The target is molybdenum cofactor biosynthesis protein B.

Target sequence: MSHQEHRRLAETQTTAIPCAVLTISDSRSEATDDSGRYICTALTQAGHNVVQYAVVRDEPAQIVEMVRRFAAEGCKVIITNGGTGISRRDSTFEAIDALLEKRLPGFGELFRMLSFAEIGPAAMLSRATAGVFGGTLIFCLPGSPNAVQLGIDRLILPELAHLVWETVR

Starting minibinder sequence: DDDDDDDEDDFVNRLNRFFFRLFAEFAEEMADAFGDDAMRALVERLREILRDNDFLDEDDMAEIRELQEAIFEEAAAAAAAAQ

A model of the two together, with the target as the first chain:
Amino acid sequence: MSHQEHRRLAETQTTAIPCAVLTISDSRSEATDDSGRYICTALTQAGHNVVQYAVVRDEPAQIVEMVRRFAAEGCKVIITNGGTGISRRDSTFEAIDALLEKRLPGFGELFRMLSFAEIGPAAMLSRATAGVFGGTLIFCLPGSPNAVQLGIDRLILPELAHLVWETVR
Amino acid sequence: DDDDDDDEDDFVNRLNRFFFRLFAEFAEEMADAFGDDAMRALVERLREILRDNDFLDEDDMAEIRELQEAIFEEAAAAAAAAQ
Repeated sequence: MSHQEHRRLAETQTTAIPCAVLTISDSRSEATDDSGRYICTALTQAGHNVVQYAVVRDEPAQIVEMVRRFAAEGCKVIITNGGTGISRRDSTFEAIDALLEKRLPGFGELFRMLSFAEIGPAAMLSRATAGVFGGTLIFCLPGSPNAVQLGIDRLILPELAHLVWETVR
Repeated sequence: DDDDDDDEDDFVNRLNRFFFRLFAEFAEEMADAFGDDAMRALVERLREILRDNDFLDEDDMAEIRELQEAIFEEAAAAAAAAQ
């Protein structure tokens, strides 16, 4: 069975995944959160349930507390966007990354490789990470619409049903 | 050992292997586009690690990280030379 055929079968047998979407921004509101809306719409169109959505300020301690709460409340996937700038010493990115019990460095490096294909060497500044905390799979993306589309369309959604299928079995 | 922890380790291992395979595929396409034999050799080493190790331990992960950094450095150099 080919990889593409295996993926197609997994998609037709998709279990709805309880997901949380967290937008980290000091400037966006729910009304102006194009990136968060894109993620929520994409998850819903793929057959998943967005059971938590929030736009929160870039306050690392509060974001970590919120991630812990979502995981404790039964979210199986948390997708964050924003808070990934490298010019800030106390960024939310570092705080969430430190929370991860088991990291998926392959996700972040693949994200940078795909970004490199689109924007060249500037992609070295693009940060994304993924890992597991408390049995919950967490994906952290930059907040720009292009970065969100790249992460969701190219990496997360195509494999999300496959990832859950592997976890359940 | 704890069954839940072993299952999670296996899951994380399979996810990492999947993402590293995709990385290798895209890096090879880039190496071909630039005609960069050095980058192609780095990608082949990455593929060897994935092929030889069903479970990626800490040493495997560290070597893969070094290979990915070297591939990015080659890509940046190749892009600059093509101008």

All structures and binding effects described here are computed, and none is measured.

## Step 1: position 49

The starting design, the first reference, receives phenylalanine in place of Ile49, a helix 2 residue with no steady target contact. Under this mutation, predicted affinity drops sharply. No reliable complex emerges, possibly because the ring disturbs the binder's own helix packing. The reference stands.

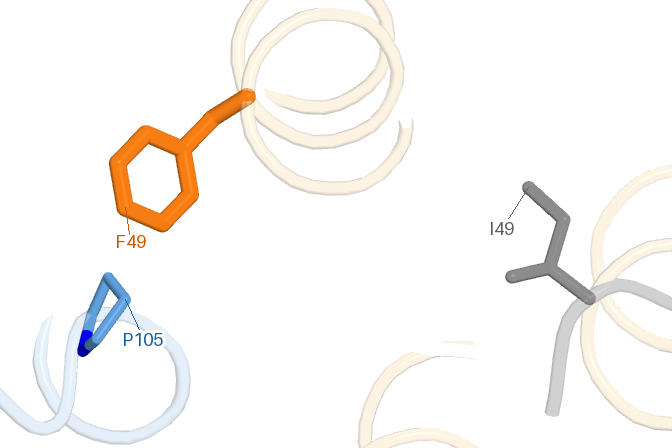
Phenylalanine (orange) in place of Ile49 (gray), overlaid on the reference pose, with target Pro105 (blue). Throughout, dashed lines are the polar contacts of just the one model drawn; only those that persist from model to model count as bonds in the text.

## Step 2: positions 8, 15 and 16

Helix 1 takes arginine in place of Glu8, proline in place of Leu15 and arginine in place of Asn16. Glu8 forms a salt bridge with target Lys102, Leu15 meets target Leu104, Leu137 and Leu163, and Asn16 hydrogen-bonds to the target's Gly106 backbone. With these mutations, affinity is expected to decrease greatly. The variant cannot be placed confidently and is dropped. Proline may break the helix, though the arginines could also contribute.

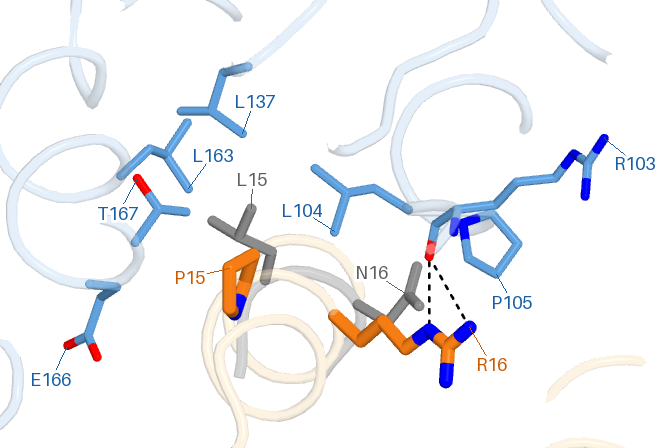
Arginine in place of Asn16 and proline in place of Leu15, with target Leu104, Leu137 and Leu163.

## Step 3: positions 11, 68 and 76

The mutations are threonine in place of Phe11 on helix 1 and, on helix 3, alanine in place of Gln68 and isoleucine in place of Ala76. The old residues touch target Leu163, Glu109 and, faintly, Phe116, respectively. Against the reference, predicted binding is judged far better, and this variant becomes the reference.

Thr11 meets target Glu166 and Thr167, Ala68 stays against Glu109, and Ile76 reaches target Phe116 and Met124. Binder Glu69 gains a salt bridge to target Arg112, while binder Asp5 loses its own to Lys102. Fuller hydrophobic cover of Phe116 may help, but no mutation can be credited alone.

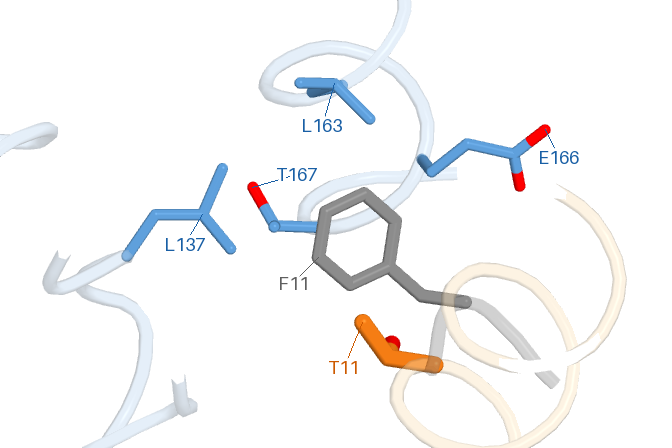
Threonine in place of Phe11, with target Leu163, Glu166 and Thr167.

## Step 4: position 16

The binder takes glutamate in place of Asn16, which now touches target Leu104 and hydrogen-bonds to the target's Arg103 backbone. The predicted effect is much weaker binding. No dependable pose is found, perhaps because glutamate brings a charge near the target backbone and its side chain cannot donate a hydrogen bond. Asn16 stays.

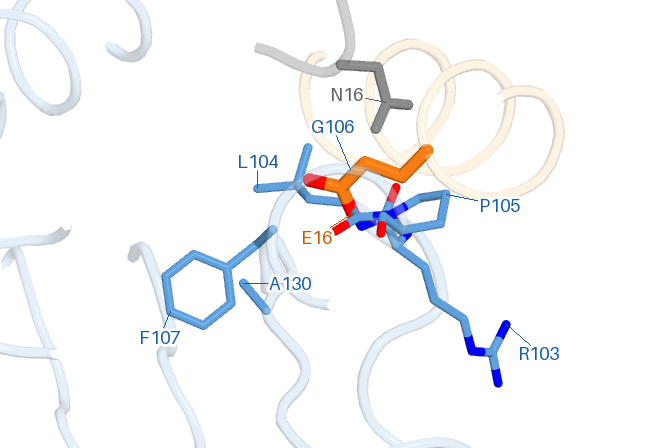
Glutamate in place of Asn16, overlaid on the reference pose, with target Arg103, Leu104 and Gly106.

## Step 5: position 15

This step puts phenylalanine in place of Leu15, which lies against target Leu104, Leu163 and Glu166. Under this mutation, predicted affinity goes down, so leucine stays. The ring adds target Leu137, Phe139 and Glu159 but leaves Glu166, and binder Asn16 loses its hydrogen bond. The extra bulk may shift helix 1.

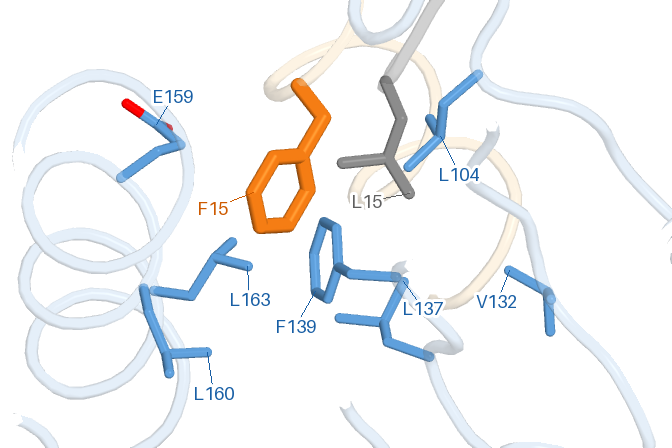
Phenylalanine in place of Leu15, with target Leu104, Leu137, Phe139 and Leu163.

## Step 6: positions 30, 65 and 76

The variant has alanine in place of Met30, methionine in place of Arg65 and tryptophan in place of Ile76. Met30, on helix 1, touches target Met113 and Phe116; on helix 3, Arg65 touches target Pro105, and Ile76 target Phe116 and Met124. Affinity is predicted to decrease steeply, and the reference stands. No convincing complex forms. Removing bulk on one side of Phe116 while crowding another may spoil the fit.

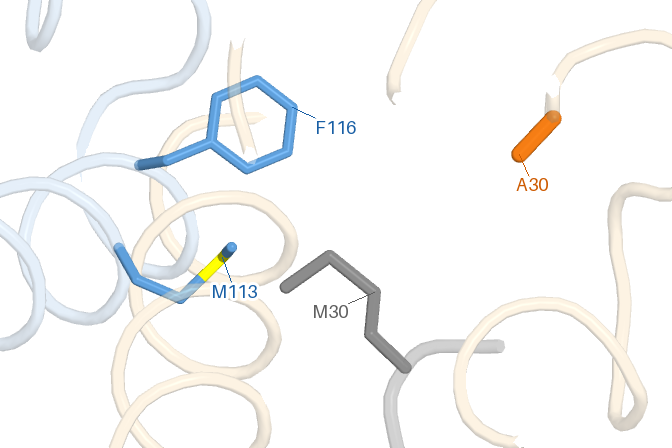
Alanine in place of Met30, overlaid on the reference pose, with target Met113 and Phe116.

## Step 7: positions 8, 15 and 75

Phenylalanine in place of Leu15 returns, with alanine in place of Glu8 and serine in place of Ala75. Glu8 touches target Lys102 and Val132, and Ala75, on helix 3, touches target Phe116. Against the reference, modelled binding is judged far worse, and the variant is discarded. Ala8 loses Val132, Ser75 only grazes the target, and binder Asn16 again loses its hydrogen bond. Thinner packing at both sites may add to the cost of Phe15.

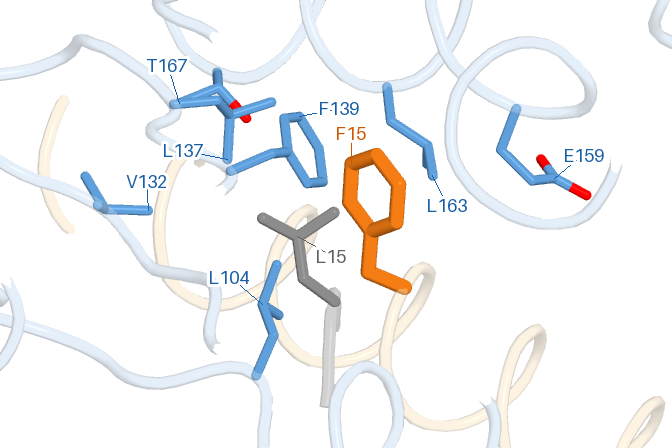
Phenylalanine in place of Leu15, with target Leu104, Leu137, Phe139 and Glu159.

## Step 8: positions 14, 16 and 27

Helix 1 takes tyrosine in place of Arg14, histidine in place of Asn16 and lysine in place of Ala27. Arg14 forms a salt bridge and a backbone hydrogen bond with target Glu166, Asn16 bonds to target Arg103, and Ala27 brushes target Met113. The expected effect is far weaker binding, so none is kept. With the pose uncertain, loss of those polar bonds is only a plausible cause.

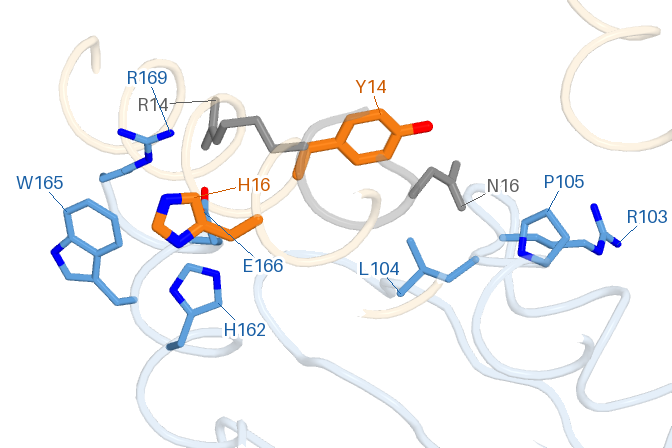
Tyrosine in place of Arg14 and histidine in place of Asn16, overlaid on the reference pose, with target Arg103 and Glu166.

## Step 9: positions 18, 19 and 30

Helix 1 receives methionine in place of Phe18, leucine in place of Phe19 and tyrosine in place of Met30. Phe18 touches target Glu159, His162 and Leu163; Phe19, target Gly106, Phe107 and Leu163; and Met30, target Met113 and Phe116. Under these mutations, computed affinity falls, and the reference stands. Met18 trades Glu159 for target His3, Leu19 trades Leu163 for target Leu104, and Tyr30 keeps the same partners. Losing two neighbouring rings may loosen the packing.

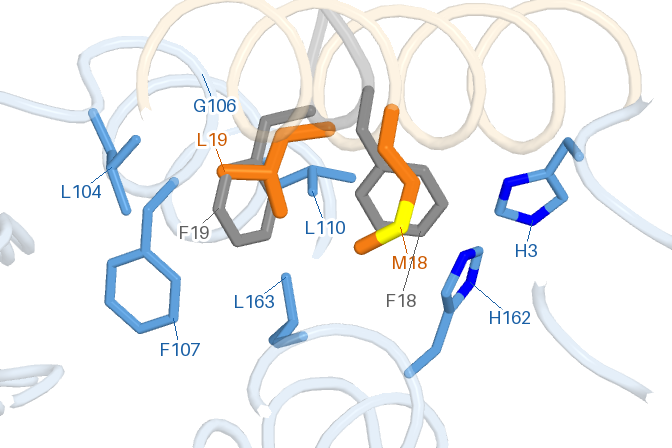
Leucine in place of Phe19 and methionine in place of Phe18, with target Phe107, His162 and Leu163.

## Step 10: positions 8, 12 and 22

Helix 1 takes tryptophan in place of Glu8, alanine in place of Val12 and phenylalanine in place of Leu22. Glu8 and Val12 touch target Lys102, and Leu22 touches target Leu110. With these mutations, affinity is expected to decrease, so none is kept. Those contacts persist and Trp8 adds target Gly135 and Thr167, so the contacts do not explain the decline.

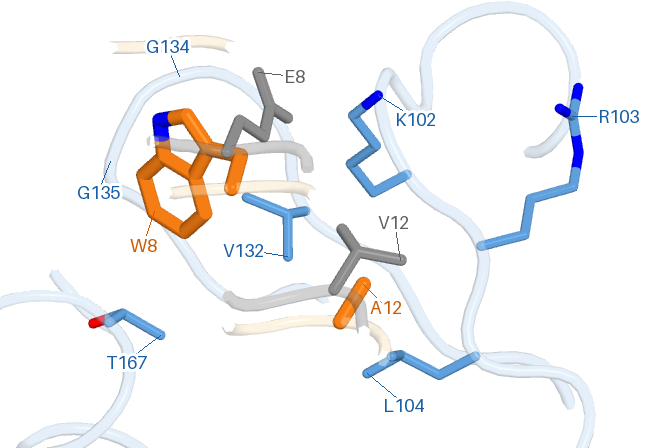
Tryptophan in place of Glu8 and alanine in place of Val12, with target Lys102, Val132 and Thr167.

## Step 11: position 22

This step puts lysine in place of Leu22, which rests on target Leu110. Predicted binding is judged better than that of the reference, which this variant replaces. Lys22 only skims target Leu110 and Glu159, while binder Ala79 gains contact with target Phe116. A positive charge near Glu159 may help, although no salt bridge appears.

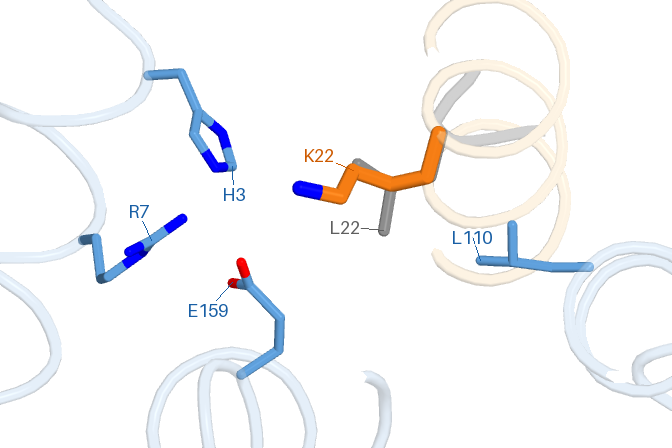
Lysine in place of Leu22, with target Leu110 and Glu159.

## Step 12: positions 16, 18 and 49

The variant combines glutamate in place of Asn16, tyrosine in place of Phe18 and phenylalanine in place of Ile49. Asn16 now touches target Leu104 and Pro105, Phe18 touches target Glu159, His162 and Leu163, and Ile49 has no lasting target partner. The computed effect is much weaker binding, and the reference stands. Glu16 gains a hydrogen bond to the target's Gly106 backbone, but Tyr18 retains only Glu159. Glu16 and Phe49 each fare poorly alone, so both may contribute.

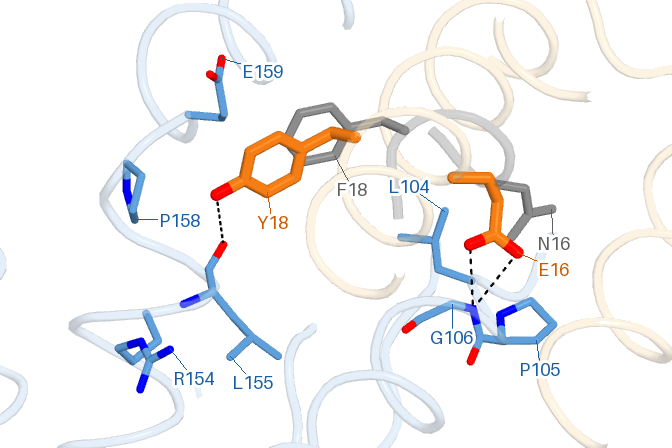
Glutamate in place of Asn16 and tyrosine in place of Phe18, with target Leu104, Gly106 and Glu159.

## Step 13: position 23

Helix 1 receives methionine in place of Phe23, which covers target Glu109, Leu110 and Met113. Under this mutation, expected affinity goes down, so Phe23 stays. Met23 misses Leu110, and binder Phe72 loses Met113, suggesting that the broad ring also supports neighbouring contacts.

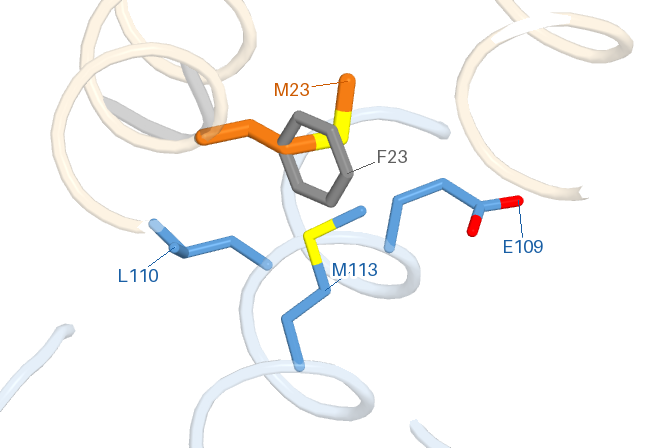
Methionine in place of Phe23, with target Glu109, Leu110 and Met113.

## Step 14: position 19

This step isolates leucine in place of Phe19, whose ring meets target Gly106, Phe107 and Leu163. With this mutation, affinity is predicted to decrease, and Phe19 stays. Leu19 again exchanges Leu163 for target Leu104; it may be too short to bridge the two target helices.

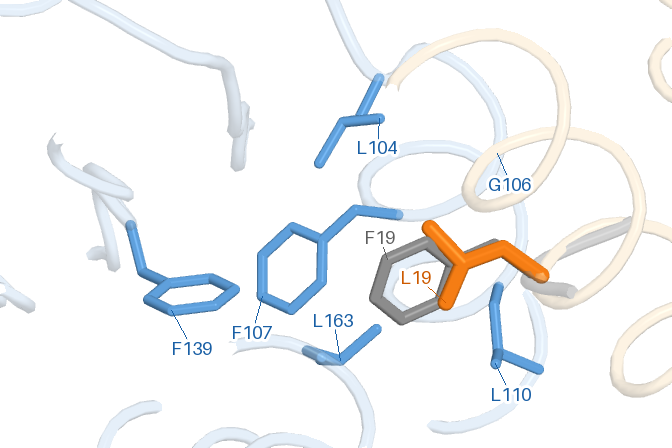
Leucine in place of Phe19, with target Leu104, Gly106, Phe107 and Leu163.

## Step 15: positions 16, 18 and 66

Glutamate in place of Asn16 and tyrosine in place of Phe18 now accompany alanine in place of Glu66, a helix 3 residue without steady target contact. Against the reference, computed binding is judged worse, and the variant is dropped. Glu16 and Tyr18 hydrogen-bond to target Gly106 and Glu159, respectively, but Tyr18 again misses target His162 and Leu163. The new bonds apparently do not repay the lost packing.

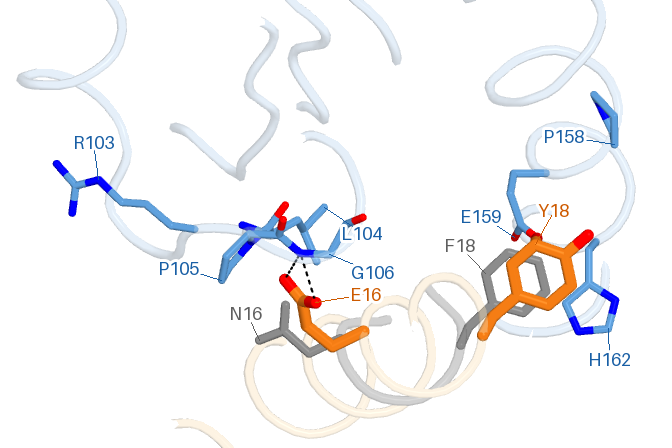
Glutamate in place of Asn16 and tyrosine in place of Phe18, with target Gly106, Glu159 and His162.

## Step 16: position 14

Helix 1 takes proline in place of Arg14, the salt-bridge partner of target Glu166. The predicted effect is weaker binding, so Arg14 stays. Pro14 scarcely reaches Glu166, and binder Glu8 and Asp9 lose target Lys102, which suggests a distorted helix as well as lost charge pairing.

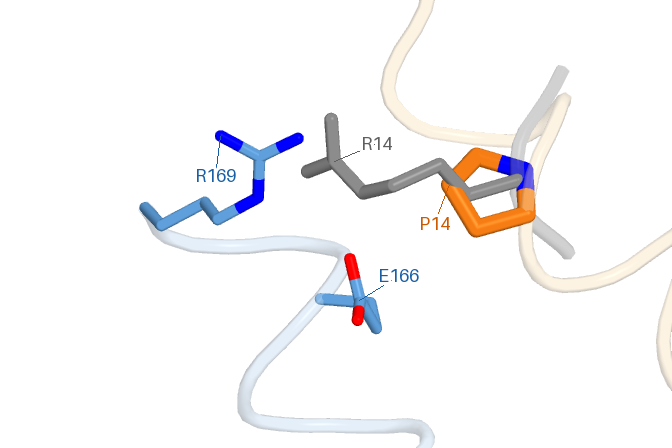
Proline in place of Arg14, with target Glu166 and Arg169.

## Final design and target preferences

The best design is that of step 11, predicted to bind far better than the start. It carries Thr11, Ala68 and Ile76 from step 3, plus Lys22.

Final sequence: DDDDDDDEDDTVNRLNRFFFRKFAEFAEEMADAFGDDAMRALVERLREILRDNDFLDEDDMAEIRELAEAIFEEAIAAAAAAQ

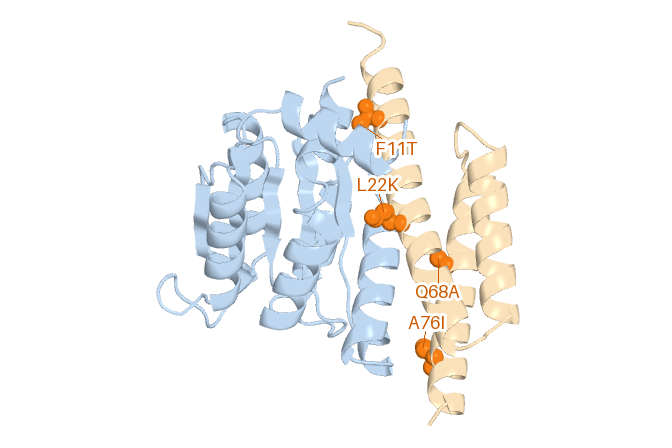
The final complex, with the target pale blue, the binder pale orange and side chains that differ from the start as orange spheres.

The predictions favor a hydrophobic face on binder helix 1: leucine at 15 against target Leu104 and Leu163, and phenylalanines at 18, 19 and 23 across the target helices bearing Phe107, Met113 and Leu163. Around that face they favor asparagine at 16, arginine at 14 for target Glu166, and lysine over leucine at 22. Binder Met30, Phe72, Ala75, Ile76 and Ala79 give target Phe116 a nonpolar surround. Small residues at 11 and 68 and isoleucine at 76 are supported only as a set.

The predictions disfavor proline in helix 1, phenylalanine at 15 or 49, glutamate at 16, and giving up the rings at 19 or 23. They favor side chains that fit the existing packing over those that merely add contacts.